The target is the antitoxin SocA-like Panacea domain-containing protein from Gammaproteobacteria.

Target sequence: MHINQAGDYIILKLTEAFDEFNHLKLHKLLYYAQAWYLAFYGKKLFAEDFQAWIHGPINRTLYDRFVSTKSLYSDIERDDISPEFELNALSVQNRNHLDTILETDAKFSGVQLEEMTHKETPWIEARKGYRSSQRCEEPINAVVMREYYAARLKVNNDK

Starting nanobody, numbered sequentially along the chain: DVQLVESGGGLVQPGGSLRLSCAASGFTFSLFMMGWFRQAPGKEREFIGAILKGADEAFYAVSEKGRFTISRDNSKNTLYLQMNSLRPEDTAVYYCAALSRLPTLGKGWDYWGQGTLVTVSS

Here is the predicted structure of the unmutated complex.
Amino acid sequence: MHINQAGDYIILKLTEAFDEFNHLKLHKLLYYAQAWYLAFYGKKLFAEDFQAWIHGPINRTLYDRFVSTKSLYSDIERDDISPEFELNALSVQNRNHLDTILETDAKFSGVQLEEMTHKETPWIEARKGYRSSQRCEEPINAVVMREYYAARLKVNNDK
Amino acid sequence: DVQLVESGGGLVQPGGSLRLSCAASGFTFSLFMMGWFRQAPGKEREFIGAILKGADEAFYAVSEKGRFTISRDNSKNTLYLQMNSLRPEDTAVYYCAALSRLPTLGKGWDYWGQGTLVTVSS
Repeated sequence: MHINQAGDYIILKLTEAFDEFNHLKLHKLLYYAQAWYLAFYGKKLFAEDFQAWIHGPINRTLYDRFVSTKSLYSDIERDDISPEFELNALSVQNRNHLDTILETDAKFSGVQLEEMTHKETPWIEARKGYRSSQRCEEPINAVVMREYYAARLKVNNDK
Repeated sequence: DVQLVESGGGLVQPGGSLRLSCAASGFTFSLFMMGWFRQAPGKEREFIGAILKGADEAFYAVSEKGRFTISRDNSKNTLYLQMNSLRPEDTAVYYCAALSRLPTLGKGWDYWGQGTLVTVSS
């Protein structure tokens, strides 16, 4: 599915719940939507890979959509939904997948989600050779994502 | 009180088939992802696969060779594992597990059964 359709769905669901959130959080929720789709189905939900920014995983297309009006720390609002967005155009499977991500991760702030991604192998591996404060736009490897997040389903205990 | 009770284990010859069941109670079964694990003697517990809340979407460990099928019947609160072409290496205690939300780092599955023994031997 296109990243902007998934983004608009998340904006709709969070604004319906009166949950304030920013541009950074939108990227992180979409990153985890990609991550778990890879873990479950072995294929990408979104064709474009996320990039390993200082601020954690960022989708370039989604960033470019908002960059002229909203920083990563700007609030996202209901009016930011594209006029072309149609809820019924999304498949039931994709809506259920996005709902599952929201049920799991929407309780975290964008900063909390960023901190989580900084501790996870996919972002760390993509940053290999970069200092922590160094600008980096390397793609986060989808195979590494699949293996890392699928491994959480294999954990019996706190290993 | 949550309970997961596995059944259907036993002795089976190599090349045989076996169907395991997991009866669930004490929670809303249709709202949980359900999974199968196994533990061979002296080995760590190993993930086999899981089935999503929607009942149509099962996924399996990368090492799974397509001999096992996971299904669920939400009307009976029961999870199934169909095992075909069984080998001595499949000898293990088989566990079902339930998960309400996707795991974060340092967390496992919410509920576990006590297990059922499967022995594959001639």

All structures here are predicted, and every verdict on binding is computed from them rather than measured.

## Mutant 1

Q: In the binder's CDR3, P103 rests against target W36, R152 and L153, with a backbone hydrogen bond to R152, while G108 grazes target V155. How does P103→F/G108→V compare with the starting design, the first parent?

A: It ranks far worse, with no reliable placement on the target. Proline's compact, rigid ring or glycine's backbone freedom may be needed to shape the loop.

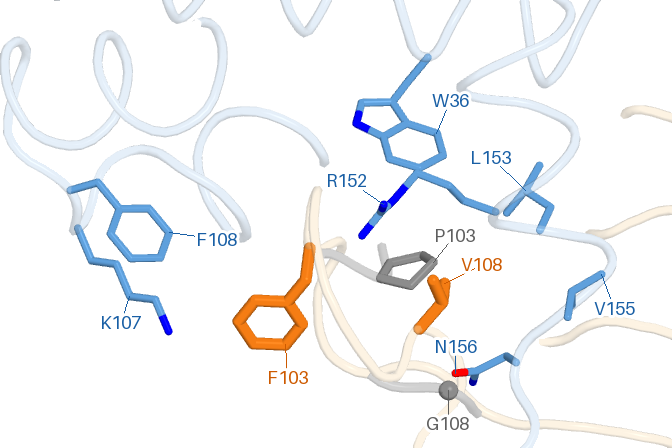
P103→F/G108→V is shown with old side chains in gray, new ones in orange, and target residues, including W36, R152 and L153, in blue. Here and below, any dashes link polar atoms that lie close in one sampled model; a bond that most other predictions lack is treated as absent in the text.

## Mutant 2

Q: P103→F/L105→Y replaces the same proline along with CDR3 residue L105, which brushes target Y148 and R152. What happens?

A: The mutant scores far below the parent, and its position is uncertain. The shared phenylalanine, perhaps too bulky beside target W36, is the likely culprit, though it is not tested alone.

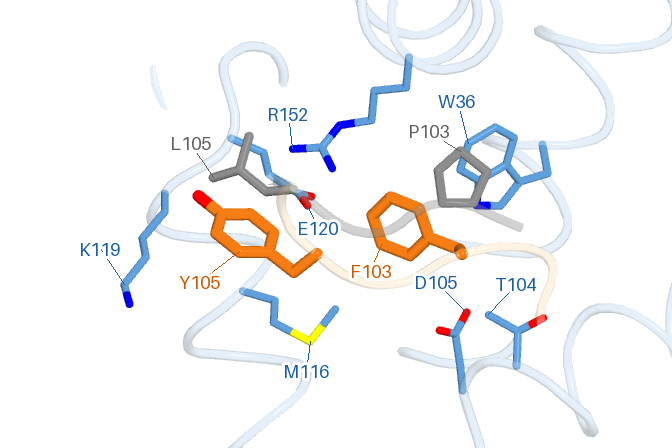
P103→F/L105→Y is shown with target W36, M116 and R152.

## Mutant 3

Q: CDR2 residue K53 forms a salt bridge with target E103. CDR3 residue L102 nestles among target W36, F40, T100 and T104, with a backbone hydrogen bond to the last. How does K53→Y/L102→F fare?

A: It is a much poorer predicted binder, without a trustworthy pose. Tyrosine cannot form the salt bridge, and phenylalanine may fit badly in the largely hydrophobic space around the leucine.

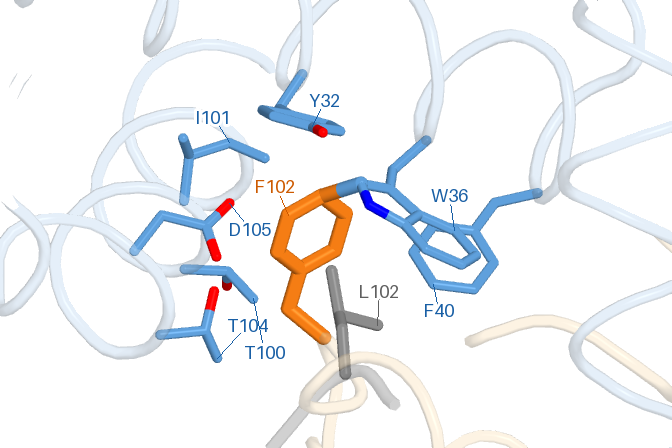
L102→F is shown among target W36, F40, T100 and T104.

## Mutant 4

Q: K53→R/L105→P changes the binder lysine paired with target E103 and the leucine skimming target Y148 and R152. Is it expected to help or hurt?

A: It is expected to hurt, and the contacts cannot be assigned. Arginine keeps the charge, so its different shape or proline's constraint on CDR3 may be responsible.

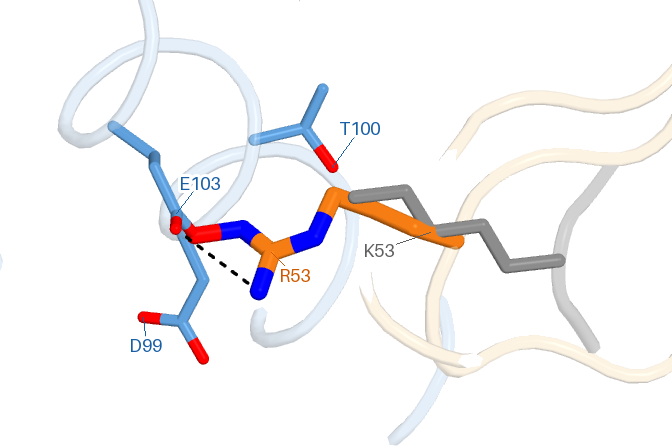
K53→R is shown with target D99, T100 and E103.

## Mutant 5

Q: What does L102→F/L105→I do, replacing one CDR3 leucine seated against target W36 and F40 and another lightly touching target Y148 and R152?

A: It ranks far worse, and no convincing complex emerges. Isoleucine is a modest change at a marginal contact, so suspicion falls on binder F102, as in mutant 3.

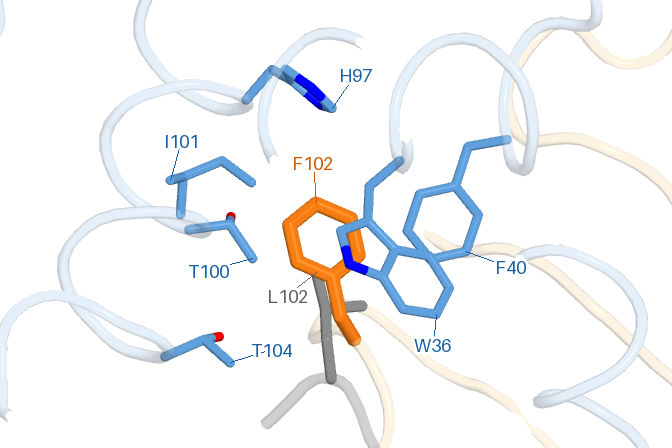
L102→F is shown with target W36, F40, T100 and I101.

## Mutant 6

Q: CDR2 residue L52 lies against target F40, and the binder's own T104, in CDR3, just reaches target R152. Where does L52→K/T104→E score?

A: It scores below the parent. Binder K52 only grazes target T100, and binder E104 still scarcely meets target R152, although binder E57 gains a hydrogen bond to target N96. Losing hydrophobic contact with F40 probably outweighs that gain.

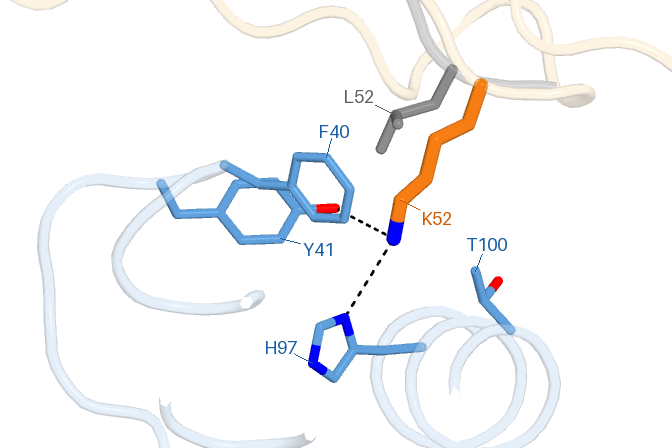
L52→K is shown with target F40, Y41 and T100.

## Mutant 7

Q: CDR1 residue M34 has no consistent target contact, whereas binder K53 pairs with target E103. What comes of M34→R/K53→R?

A: The result is a poorer predicted binder with no dependable pose. The methionine's position usually faces a nanobody's core, where a charge could disturb folding, but R53 may also contribute.

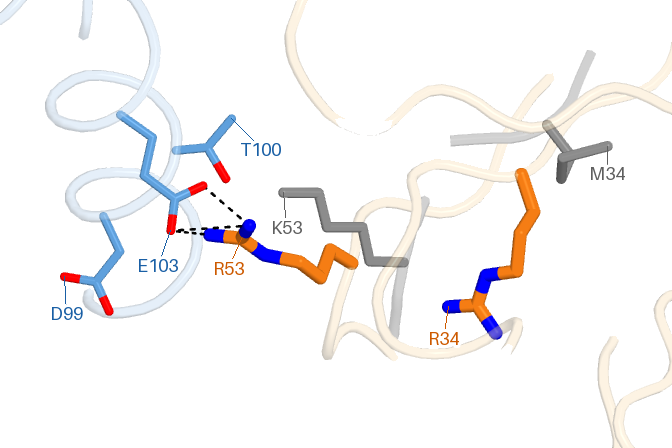
M34→R/K53→R is shown with target D99, T100 and E103.

## Mutant 8

Q: M34→R/T104→S changes the same noncontacting methionine and the binder threonine that brushes target R152. How does it rank?

A: It ranks worse, and its placement is unclear. A second decline with R34 fits the idea of a disturbed core, without ruling out the serine.

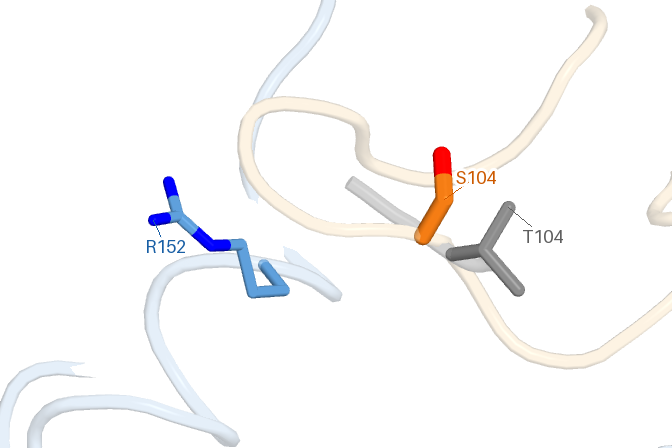
Binder T104→S is shown with target R152.

## Mutant 9

Q: Neither L99 nor G106 in CDR3 makes a lasting contact with the target. What is expected of L99→V/G106→L?

A: The pair is expected to hurt. Binder L106 gains a backbone hydrogen bond to target N157, but binder P103 loses its own to target R152. That exchange suggests a less favorable loop shape.

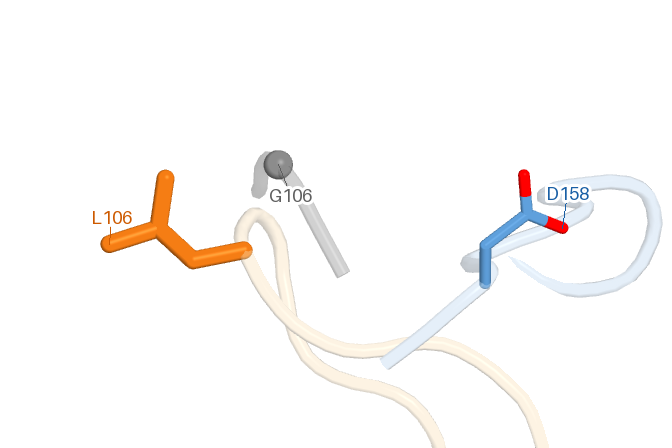
G106→L is shown with target D158.

## Mutant 10

Q: Binder L105 skims target Y148 and R152, while binder G106 has no regular partner. How does L105→E/G106→A fare?

A: It ranks better and becomes the parent, carrying both mutations forward. Both new residues only graze target R152, and A106 also brushes target V155. Elsewhere, binder T104 settles against target F108 and M116, and framework W112 gains a hydrogen bond to target N157, although binder L102 loses its backbone bond. The benefit may come from a reseated loop, possibly aided by glutamate's attraction to R152.

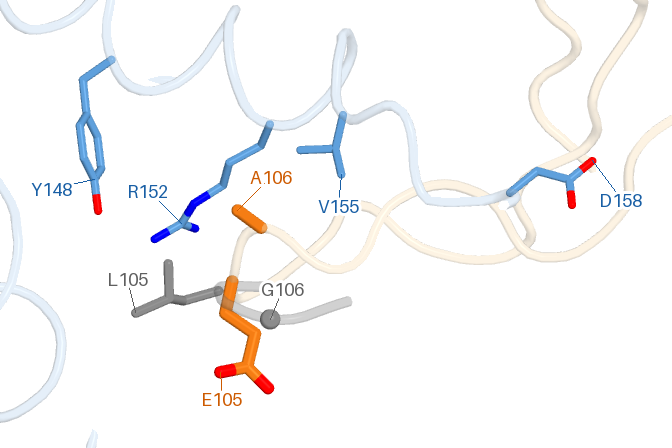
L105→E/G106→A is shown with target Y148, R152 and V155.

## Mutant 11

Q: In this parent, CDR2 residue E57 lightly touches target Y41 and Q93, and binder L99 just reaches target L153. What does E57→D/L99→F do?

A: It scores far below the parent, with no reliable pose. Such faint original contacts do not explain so large a drop.

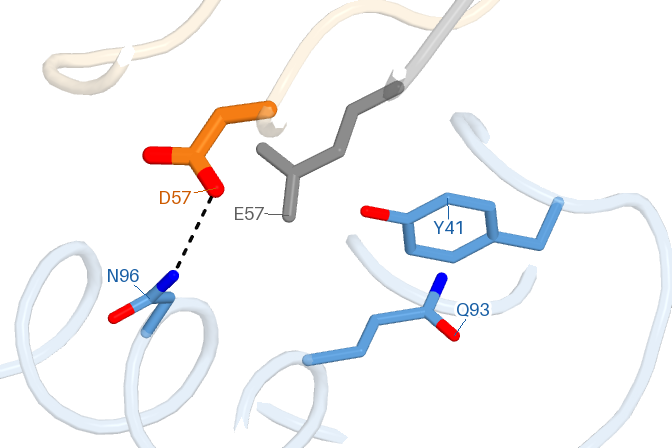
E57→D is shown with target Y41, Q93 and N96.

## Mutant 12

Q: CDR3 residue R101 hydrogen-bonds to the backbone of target E103, and binder L102 sits among target W36, F40, T100 and T104. Where does R101→W/L102→I rank?

A: It ranks far worse and cannot be placed with confidence. Tryptophan lacks arginine's flexible reach, and isoleucine branches closer to the backbone than leucine, so either could spoil the fit.

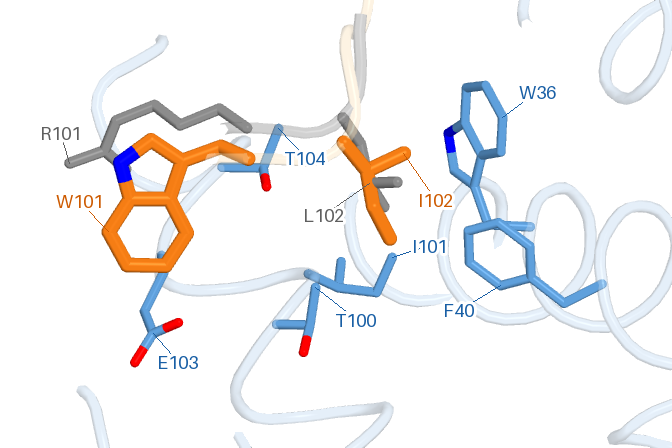
R101→W/L102→I is shown with target W36, F40 and E103.

## Mutant 13

Q: Binder T104 now rests on target F108 and M116, with a backbone hydrogen bond to target R152. Binder G108 grazes target V155 and N157. What follows from T104→L/G108→T?

A: This is a much poorer predicted binder, and its pose shifts. Binder L104 meets target W36, binder T108 hydrogen-bonds to target N157, and binder M33 reaches target F40. However, binder R45, R101 and L102 lose contacts with target N156, E103 and T100, respectively. The larger side chains may push the nanobody out of position.

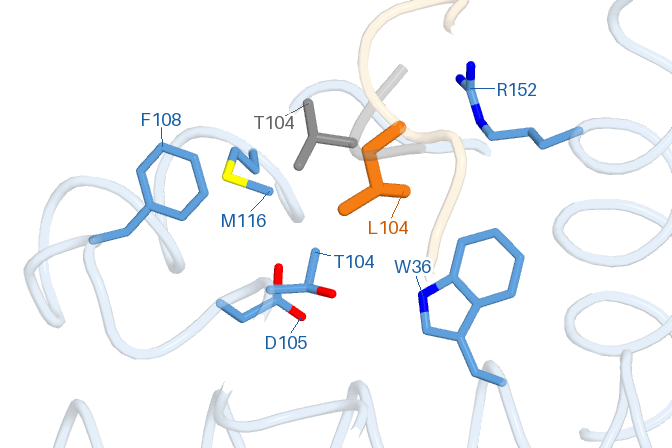
Binder T104→L is shown with target W36, F108, M116 and R152.

## Mutant 14

Q: T104→Q/A106→E replaces the binder threonine lying on target F108 and M116 and the alanine brushing target R152 and V155. Is it expected to help or hurt?

A: It is expected to hurt greatly, and no dependable arrangement emerges. Long, polar side chains may suit these partly hydrophobic surroundings poorly.

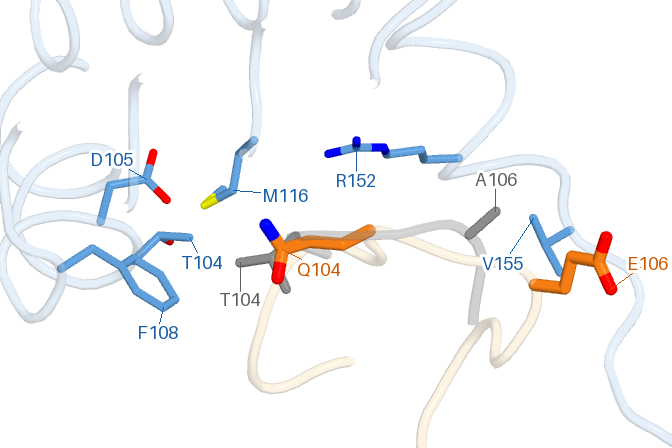
Binder T104→Q/A106→E is laid onto the parent's pose, with target F108, M116, R152 and V155.

## Mutant 15

Q: M33 in CDR1 and L99 in CDR3 each make glancing contact with target L153. How does M33→K/L99→D score?

A: It scores far below the parent, leaving its contacts uncertain. Both mutations put charges near a hydrophobic leucine, where shedding water is probably costly.

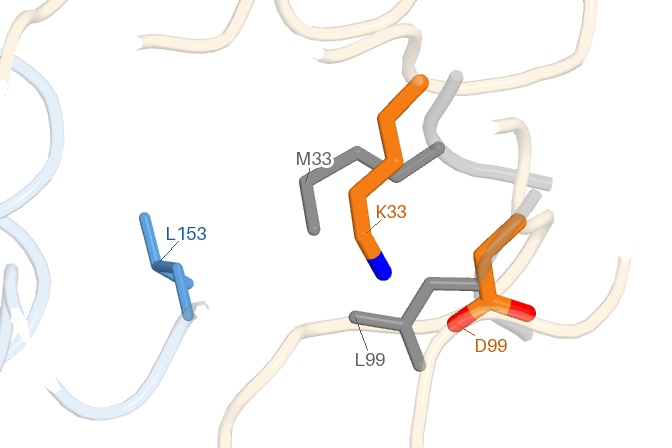
M33→K/L99→D is shown with target L153.

## Mutant 16

Q: CDR1 residue F32 has no consistent target contact, and binder K53 holds its salt bridge to target E103. What does F32→I/K53→H do?

A: It gives a better predicted binder, and both mutations pass into the new parent. Binder I32 grazes target T100, E103 and T104, while binder H53 gives up the salt bridge and merely brushes target N96. Framework F59 gains packing against target Y41, binder R101 rests on target T104, and binder L102 regains its backbone bond to that threonine. Closer seating of these neighbors may explain the gain, which cannot be credited to either mutation alone.

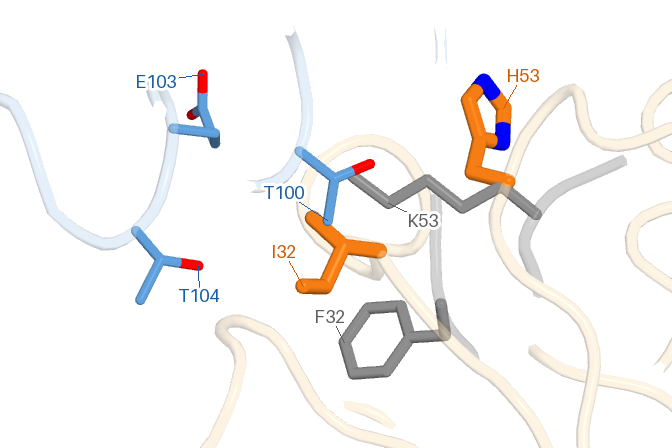
F32→I/K53→H is shown with target T100, E103 and T104.

## Mutant 17

Q: Binder R101 lies against target T104, near the similarly charged target K107. Binder L102 contacts target W36, F40, T100 and T104. How does R101→S/L102→Y rank?

A: It ranks far worse, and the nanobody moves. Binder Y102 keeps leucine's packing partners and adds target I101, but binder S101 only grazes target T104. Binder T104 leaves target F108 and M116, and binder W112 loses its bond to target N157. Any relief of charge repulsion seems outweighed by a poorer overall fit.

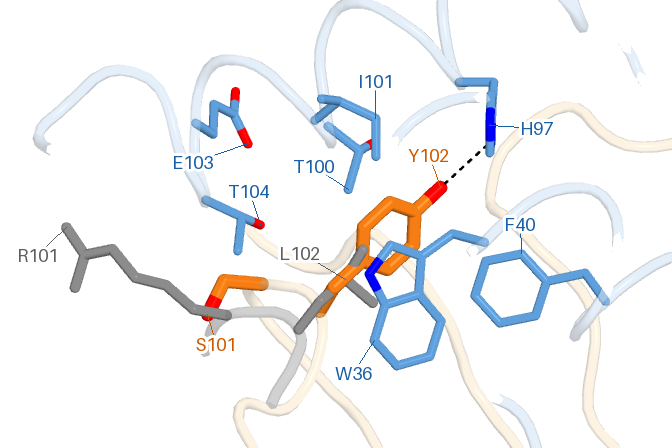
R101→S/L102→Y is shown with target W36, F40, I101 and T104.

## Mutant 18

Q: Binder P103 sits against target W36, R152 and L153. CDR3 residue W109 hydrogen-bonds to the backbone of L153 and has a backbone bond to target N157. What is expected of P103→M/W109→Q?

A: It is expected to hurt badly, with no credible pose. Like phenylalanine, methionine cannot restrain the backbone as proline does, though losing tryptophan may matter too.

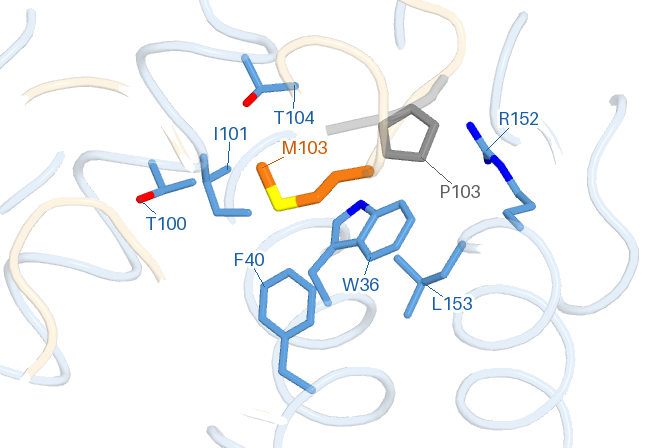
P103→M is shown with target W36, R152 and L153.

## What the predictions favor

The best design is mutant 16, carrying F32→I/K53→H/L105→E/G106→A. It ranks far better than the start, and its interface is predicted with moderate confidence.

Final sequence: DVQLVESGGGLVQPGGSLRLSCAASGFTFSLIMMGWFRQAPGKEREFIGAILHGADEAFYAVSEKGRFTISRDNSKNTLYLQMNSLRPEDTAVYYCAALSRLPTEAKGWDYWGQGTLVTVSS

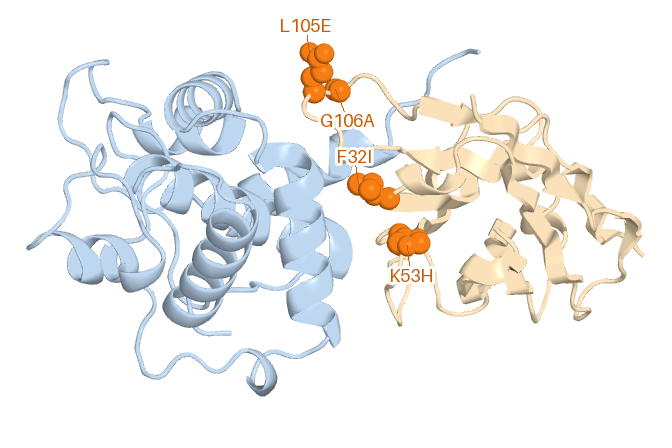
The whole final complex shows the target in pale blue and the binder in pale orange, with side chains that differ from the start as orange spheres.

The predictions favor a closely fitted CDR3 built around three modestly sized binder residues. Leucine at 102 lies against target W36, F40, T100 and T104, proline at 103 against target W36, R152 and L153, and threonine at 104 against target F108 and M116. Each also makes a backbone hydrogen bond.

Around them, the binder's hydrophobic M33, L52 and F59 cover target F40, binder F47 meets target K154, and the long side chain of binder R101 rests on target T104. Binder R45, W109 and W112 hydrogen-bond to the target's stretch from L153 to N157. At the margins, the favored binder pairs are I32 with H53 and E105 with A106, and a salt bridge from position 53 appears dispensable.

Because mutations come in pairs, individual preferences remain inferences. The predictions argue against aromatic residues or isoleucine at binder position 102, replacing P103 or T104, long side chains at 106, branched ones at 108, and charges at 33, 34, 52 or 99. Above all, they favor keeping the central loop seated over adding contacts that displace it.